The surface we are looking at is mostly helical, with a short strand and its neighbouring loops along one side. It offers aromatic rings, aliphatic side chains, a few charges and some exposed backbone. It belongs to a DUF4325 domain-containing protein from Flavobacteriaceae, and the binder covering it is a nanobody of 122 residues. Every structure and effect I describe comes from computational prediction, and none has been confirmed by experiment.

Here is the target: MIQIELNKKYGPVISDEESKLIYDELINLIDNNKTVKLNFKDIITMSTKSAKRIFGEIYFKMKPEDFYNRIIIENASSILQEIIYDSIINYSEGENK

And here is the starting nanobody: QVQLAESGGGLVQAGGSLRLSCAASGRTSSLLDMGWFRQAPGKERDFVAGIRLSNGSTYYADSVKGRFTITRDNYKNTLYLQMDSLKPEDTAVYYCKGHGPTYSNILFAPVWGQGTLVTVSS

Folding the sequences together gives this model.
Amino acid sequence: MIQIELNKKYGPVISDEESKLIYDELINLIDNNKTVKLNFKDIITMSTKSAKRIFGEIYFKMKPEDFYNRIIIENASSILQEIIYDSIINYSEGENK
Amino acid sequence: QVQLAESGGGLVQAGGSLRLSCAASGRTSSLLDMGWFRQAPGKERDFVAGIRLSNGSTYYADSVKGRFTITRDNYKNTLYLQMDSLKPEDTAVYYCKGHGPTYSNILFAPVWGQGTLVTVSS
Repeated sequence: MIQIELNKKYGPVISDEESKLIYDELINLIDNNKTVKLNFKDIITMSTKSAKRIFGEIYFKMKPEDFYNRIIIENASSILQEIIYDSIINYSEGENK
Repeated sequence: QVQLAESGGGLVQAGGSLRLSCAASGRTSSLLDMGWFRQAPGKERDFVAGIRLSNGSTYYADSVKGRFTITRDNYKNTLYLQMDSLKPEDTAVYYCKGHGPTYSNILFAPVWGQGTLVTVSS
């Protein structure tokens, strides 16, 4: 299992540029059959665009059971949990057109 | 939060059919996906079928493809599993599972029903 300490790598706010780095790292780990734990401790916020890039795209790239077994999201504030949930439920083919 | 309740299990002869239901109650609009799992005696819970609630896409274990069909009635907040061409090896307790926000330390922890027994006799 690979653990990513998001605050240590990116500080308390995830920028849109950093969301691309996170996405690229996650896709590479998933393609190499790794399990990833994302630790959101002390992350204050990220944009809807960032959340859709990281989570909206990946959720639909893999079967849901694979998503939950291989991407563990922990220590997110209730506000961040809503942002992440909304990025998945509102993401669809053509959502970003 | 969300509660799941399965029904429709029972005894059926090989080659027969059953339809299982999973009624979801509570904050059901928060679910991302739902699915069915089964556990035969002495075995681990195995995936059977699932559905993404945002777009309705379905996915199946290889062992049930072509025989089982998962559907959802969004109006009734009920998930169905139509099981056709049943075999004795389909005998198991069938569980409904869902994922949505839990507001716990780990995001999207699963919610399970209590299970419904399906017995397929030869």

Numbering runs straight along each chain, with no antibody scheme. Each round mutates the template, meaning the best nanobody so far, and is judged against it.

We begin with L107M in CDR3. The binder's Leu107 makes a backbone hydrogen bond with target Ile73 and rests against Ile73, Gln81 and Ile84. My read on L107M is a large predicted gain in affinity, so it enters the template. Methionine keeps those contacts and reaches target Tyr85, while the neighbouring binder Phe108 gives up Ile84, Tyr85 and Ile88. Perhaps the flexible chain lets the pair share this hydrophobic surface more comfortably.

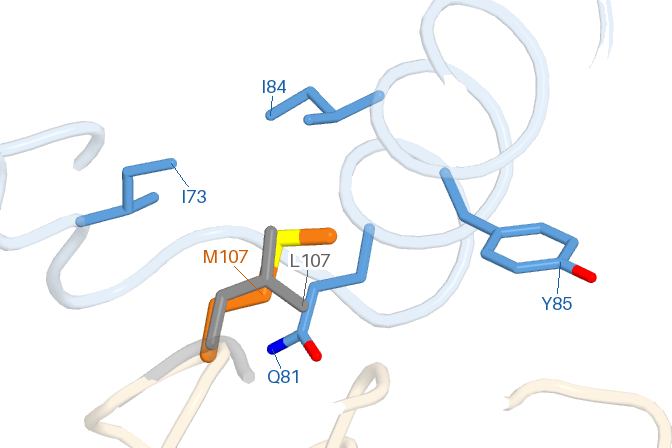
L107M beside target Ile73, Gln81, Ile84 and Tyr85, with the old side chain gray, the new one orange and target residues blue. Each close-up shows one of several predicted models, with close polar atoms joined by dashes; the discussion ignores those that don't recur across predictions.

Next comes D33S in CDR1. The aspartate hydrogen-bonds to target Tyr59 and Tyr68 and lies against Pro64 and Tyr68. Computationally, this binder performs comparably to the template, which stays. Serine loses the bond to Tyr59 but keeps the rest, suggesting that a small polar group is enough here.

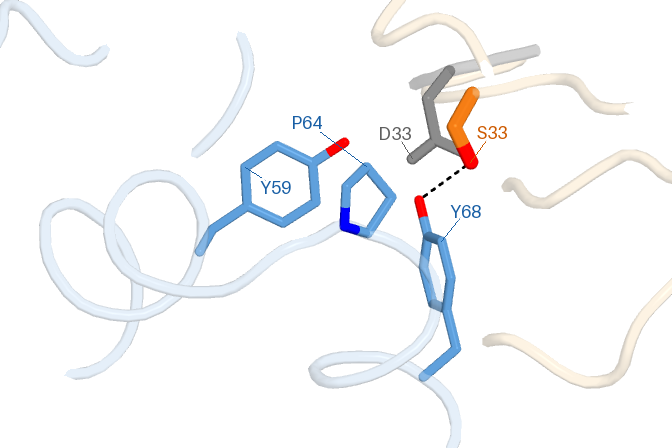
D33S with target Tyr59, Pro64 and Tyr68.

One position back, we try L32H. This leucine sits on target Tyr85, Ile88 and Ile89. The variant should bind less tightly than the template, so we leave it. Histidine lets go of Ile89, picks up target Tyr59 and hydrogen-bonds to Tyr68. A polar ring is probably a poor exchange for leucine on so greasy a patch.

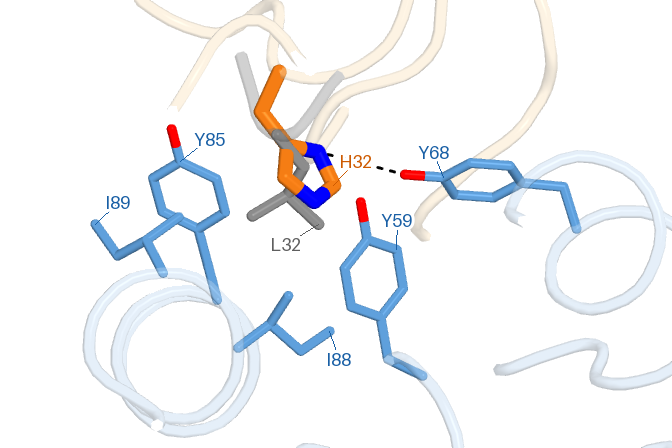
L32H with target Tyr59, Tyr68, Tyr85, Ile88 and Ile89.

Back in CDR3, the mutation is F108L, at a ring that touches target Phe67, Tyr68 and Ile73. The predicted effect on binding is strongly unfavorable, and phenylalanine stays. Leucine holds only Tyr68. It is hydrophobic too, but apparently lacks the length and flat face to fill this space.

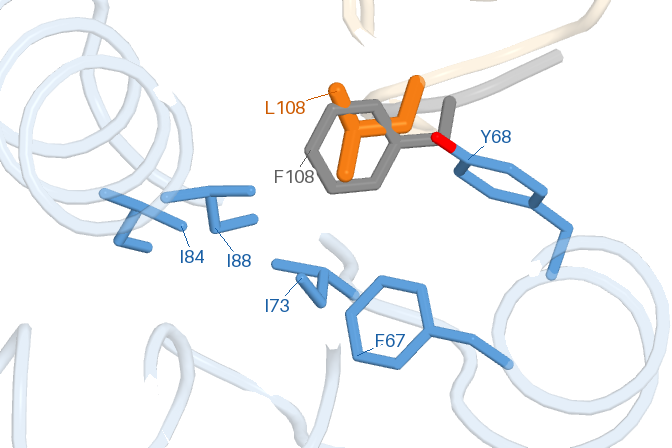
F108L with target Phe67, Tyr68, Ile73, Ile84 and Ile88.

Now take L31I, where the CDR1 leucine only grazes target Tyr85 and Ile89. When it goes into the template, predicted binding declines, and we keep leucine. Isoleucine makes no lasting contact with the target. So little contact hardly explains the loss, though branching near the backbone might disturb the loop.

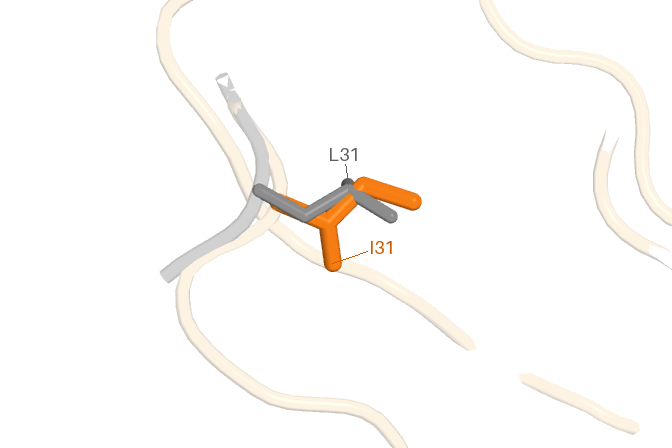
L31I, with no target residue near enough to draw.

The next round combines R52Y, K97H and Y103N. In CDR2, Arg52 lies across target Tyr59, Phe60 and Pro64 and hydrogen-bonds to the Met62 backbone. In CDR3, Lys97 forms a salt bridge with target Glu65, and Tyr103 covers target Ser78, Gln81 and Glu82. This binder is expected to stick less well than the template and is set aside. Tyrosine keeps arginine's packing without the hydrogen bond, histidine loses Glu65, and asparagine retains only a backbone bond to Gln81. Any of these losses could be responsible.

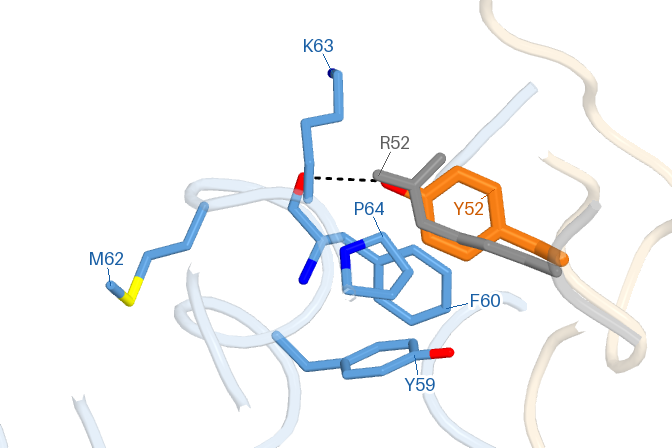
R52Y with target Tyr59, Phe60, Met62, Lys63 and Pro64.

Then we have P101L, S104G and N105P, all in CDR3. Pro101 touches target Tyr85, while Ser104 and Asn105 use their backbones to hydrogen-bond with target Gln81 and Asn75, respectively. My read here is a probable gain in affinity, and all three join the template. Leucine adds packing against Gln81, and both backbone bonds survive. The extra packing may help, or glycine and proline may favor the bound loop shape, but we cannot divide the credit.

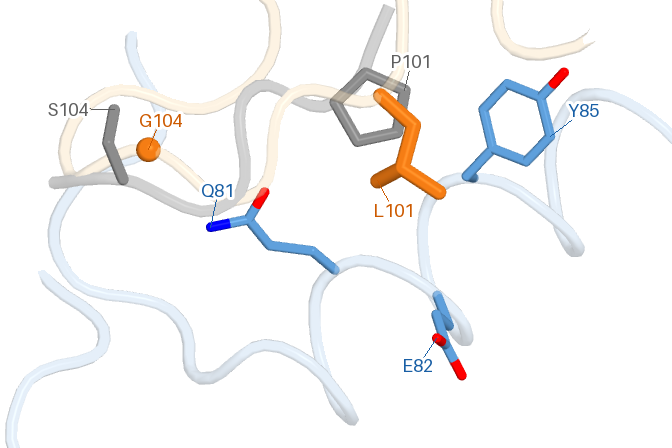
P101L and S104G with target Gln81, Glu82 and Tyr85.

On that template we try S30Y, Y103F and P105Y. The binder's Ser30 makes a backbone hydrogen bond to target Tyr85, Tyr103 hydrogen-bonds to target Glu82 as well as Gln81, and Pro105 has its backbone bond to target Asn75. Computationally, the trio compares unfavorably, so the template stands. Tyr30 trades the bond for packing, Phe103 cannot hydrogen-bond to Glu82, and Tyr105 adds packing and a hydrogen bond at target Glu74. The lost bonds may outweigh the additions, though no single mutation can be blamed.

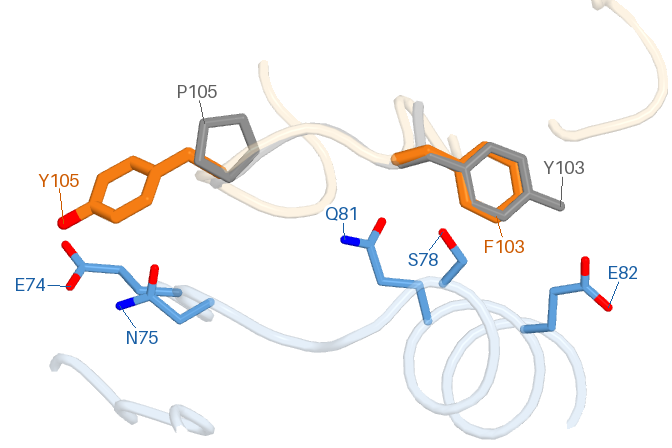
Y103F and P105Y with target Glu74, Asn75, Ser78, Gln81 and Glu82.

What about H99Y? This CDR3 histidine leans on target Tyr68. The variant should bind about as well as the template, which we keep. Tyrosine holds Tyr68 and adds packing and a hydrogen bond at target Glu65, but the binder's framework Phe47 loses touch with that glutamate. The changes may simply cancel.

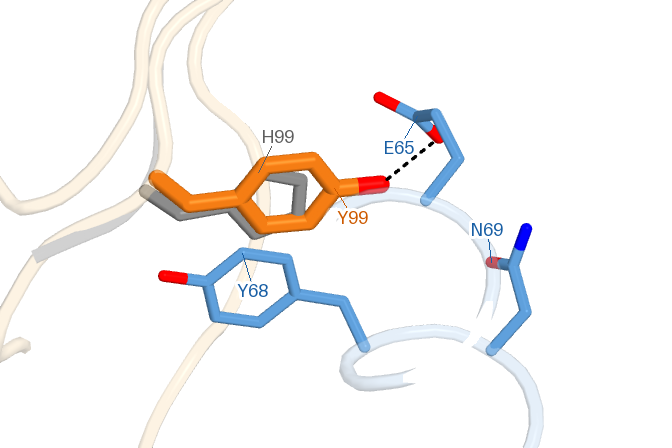
H99Y with target Glu65, Tyr68 and Asn69.

Now consider L32V, S54T and F108G together. Leu32 covers target Tyr85, Ile88 and Ile89, Ser54 in CDR2 just brushes target Phe60, and Phe108 now contacts target Phe67, Tyr68, Ile73 and Ile88. The computed effect is strongly unfavorable, and none is kept. The complex has no reliable predicted arrangement, so I cannot describe new contacts. Losing the ring is a natural suspect, given F108L, but this round does not isolate it.

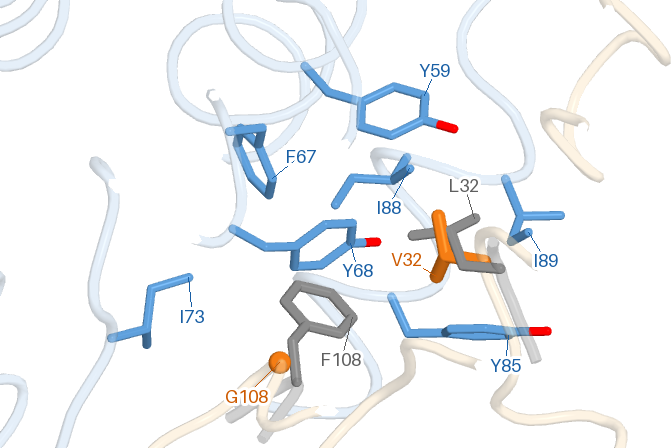
L32V and F108G with target Tyr59, Phe67, Tyr68, Ile73, Tyr85, Ile88 and Ile89.

We move to I106S, where the CDR3 isoleucine lies against Ile72 and Glu74 on the target's strand. With this mutation, predicted binding falls, so isoleucine remains. Serine makes only glancing contact with Ile73 and Glu74. It is likely too small and polar to cover the strand as isoleucine does.

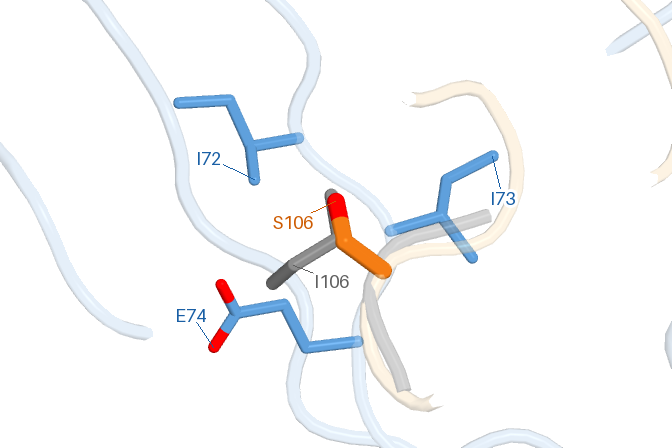
I106S with target Ile72, Ile73 and Glu74.

Next are L32F, P105H and F108Y. Leu32 is on the target's Tyr85, Ile88 and Ile89 patch, Pro105 is bonded to the target's Asn75 backbone, and Phe108 sits among target Phe67, Tyr68, Ile73 and Ile88. This binder is modelled as sticking less well, and the template holds. Phe32 exchanges Ile89 for Tyr68, and His105 adds hydrogen bonds to target Glu74 and Asn75. Tyr108 bonds to the target's Ile71 backbone but leaves Ile88. The new bonds may not repay the disturbed hydrophobic packing, though the effects are entangled.

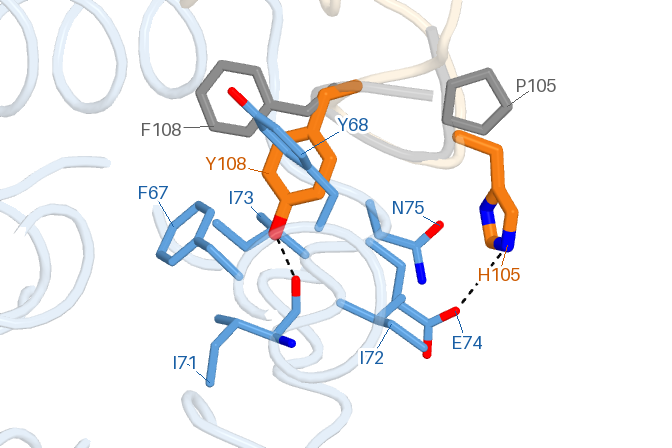
F108Y and P105H with target Phe67, Tyr68, Ile71, Ile72, Ile73, Glu74 and Asn75.

Here is F108S by itself, replacing the ring that meets target Phe67, Tyr68, Ile73 and Ile88. My read is a large predicted loss of affinity, so we do not carry it forward. Serine scarcely reaches Tyr68, and elsewhere the binder's Asp33, Phe47 and Leu101 also lose contacts. I infer that the ring both fills a hydrophobic space and helps seat the nanobody.

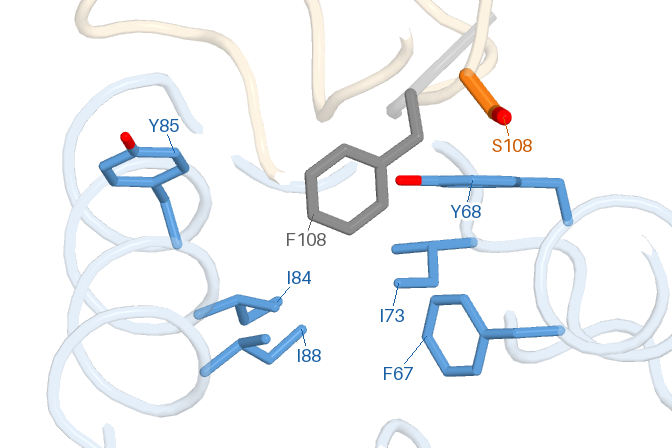
F108S with target Phe67, Tyr68, Ile73, Ile84, Tyr85 and Ile88.

Over in CDR1 we try S30D, at the serine whose backbone hydrogen-bonds to target Tyr85. Computationally, it binds much like the template, which is unchanged. Aspartate loses that bond and only skims Tyr85, so the bond seems to contribute little.

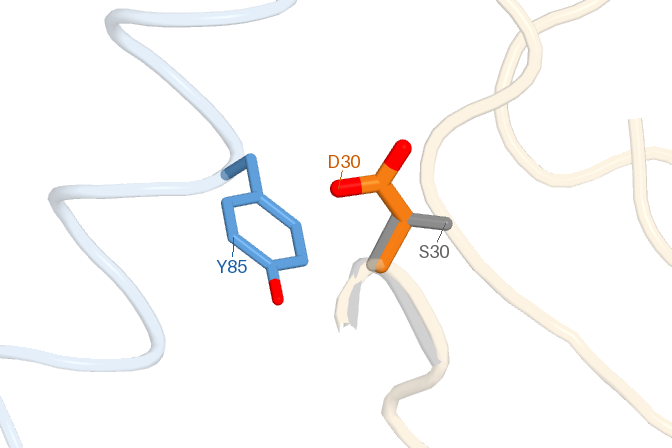
S30D with target Tyr85.

The following round brings D33E, R52G and Y103D. Asp33 hydrogen-bonds to target Tyr59 and Tyr68, Arg52 to target Tyr59 and the Met62 backbone, and Tyr103 to target Gln81 and Glu82. This variant should bind far less tightly, and it is dropped. No trustworthy binding geometry emerges. Removing a positive charge and adding a negative one could be costly against a face bearing Glu65 and Glu82, as could losing large side chains, but these remain guesses.

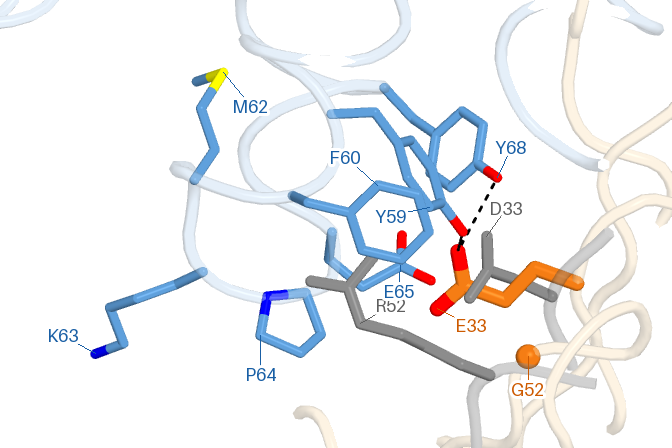
D33E and R52G with target Tyr59, Phe60, Met62, Lys63, Pro64, Glu65 and Tyr68.

We return to the leucine on target Tyr85, Ile88 and Ile89, with L32M. The predicted effect is essentially nil, and leucine stays. Methionine swaps Ile89 for target Tyr59. Histidine made that swap too and fared worse, which suggests that a nonpolar, adaptable side chain matters more than touching Ile89.

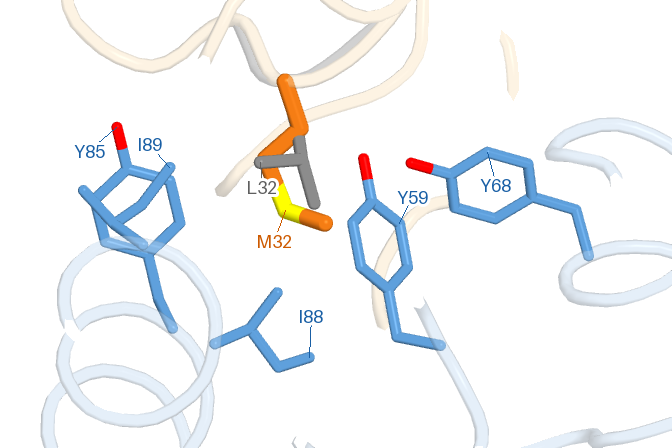
L32M with target Tyr59, Tyr68, Tyr85, Ile88 and Ile89.

Now for M107V. The methionine contacts target Ile73, Gln81, Ile84 and Tyr85. When valine goes in, predicted binding holds steady, and the template keeps methionine. Valine preserves the backbone bond to Ile73 but gives up Ile84 and Tyr85. The binder's Phe108 takes those over, leaving Phe67 and Ile73. The two neighbours seem able to redistribute the work, so methionine's length alone is unlikely to explain its earlier advantage over leucine.

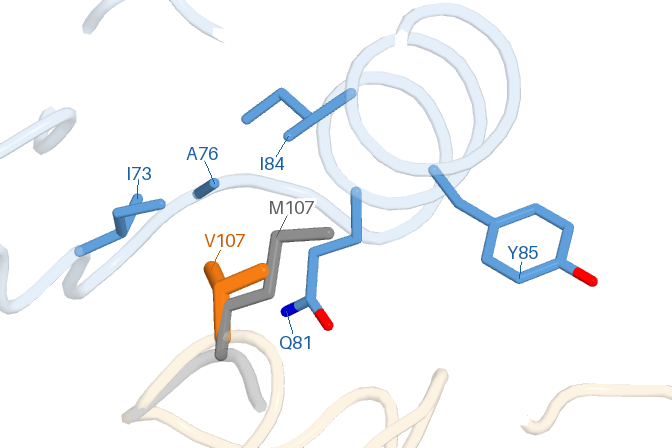
M107V with target Ile73, Ala76, Gln81, Ile84 and Tyr85.

F108L comes up again, this time on the template with the remodelled CDR3, where the ring contacts target Phe67, Tyr68, Ile73 and Ile88. The binder is expected to stick less well, and phenylalanine is retained. The penalty is milder than before, but leucine again reaches only Tyr68, pointing to the same shortfall in size and shape.

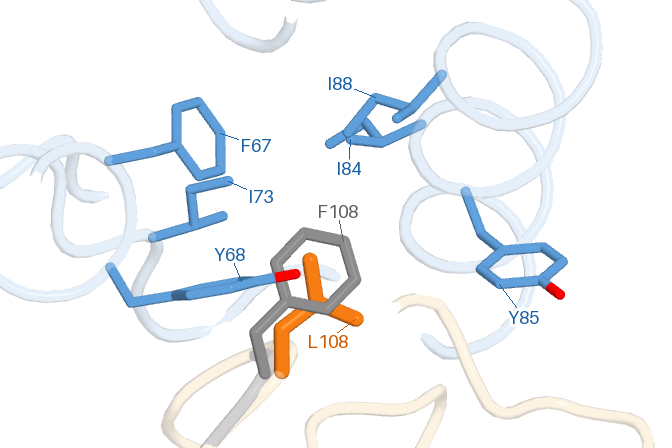
F108L with target Phe67, Tyr68, Ile73, Ile84, Tyr85 and Ile88.

Turning to CDR2, we try R52D. Arginine stretches over target Tyr59, Phe60 and Pro64, hydrogen-bonding to Tyr59 and the Met62 backbone. My read is a large predicted drop in affinity, so arginine stays. Aspartate still touches Tyr59 and Pro64 but loses Phe60 and the hydrogen bonds, and the binder's Asp33 now sits close to target Glu65. Shorter reach and repulsion between like charges probably both contribute.

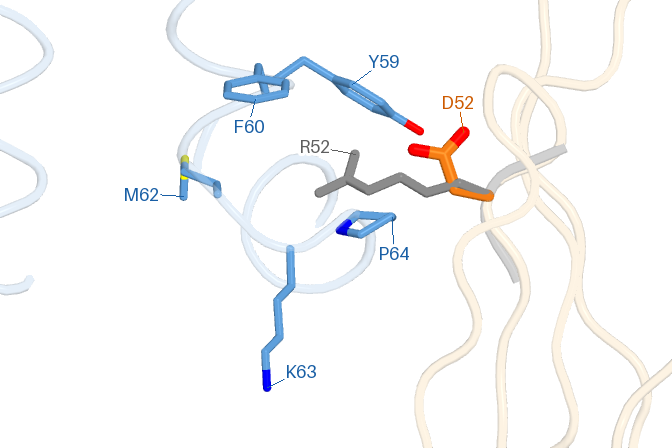
R52D with target Tyr59, Phe60, Met62, Lys63 and Pro64.

That leaves the best design, which carries L107M, P101L, S104G and N105P. It is predicted to bind far better than the starting nanobody, with a confidently modelled interface.

Its sequence is: QVQLAESGGGLVQAGGSLRLSCAASGRTSSLLDMGWFRQAPGKERDFVAGIRLSNGSTYYADSVKGRFTITRDNYKNTLYLQMDSLKPEDTAVYYCKGHGLTYGPIMFAPVWGQGTLVTVSS

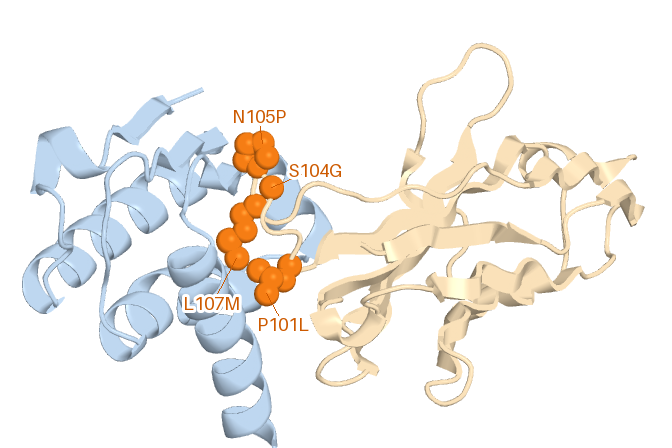
The final complex, with the target pale blue, the binder pale orange and side chains that differ from the start as orange spheres.

So what does this target want? The predictions favor phenylalanine at binder position 108, against target Phe67, Tyr68, Ile73 and Ile88. Beside it they favor methionine or valine at 107, with its backbone bonded to target Ile73, and a hydrophobic side chain such as isoleucine at 106. Leu101, Gly104 and Pro105 are favored as a set. Position 32 suits leucine or methionine over target Tyr85 and Ile88, and position 52 suits arginine, long enough to cover target Tyr59 and Phe60 and hydrogen-bond to the Met62 backbone.

I would also keep the binder's Lys97 facing target Glu65 and its Tyr103 facing Glu82, although both were only changed in combinations. There is some freedom at binder positions 30, 33 and 99, where aspartate, serine and tyrosine, respectively, make little predicted difference. The predictions argue against shrinking the side chain at 108, and against aspartate at 52, histidine at 32, serine at 106 and isoleucine at 31. On this surface, they give no reason to sacrifice well-fitted hydrophobic packing for an extra hydrogen bond.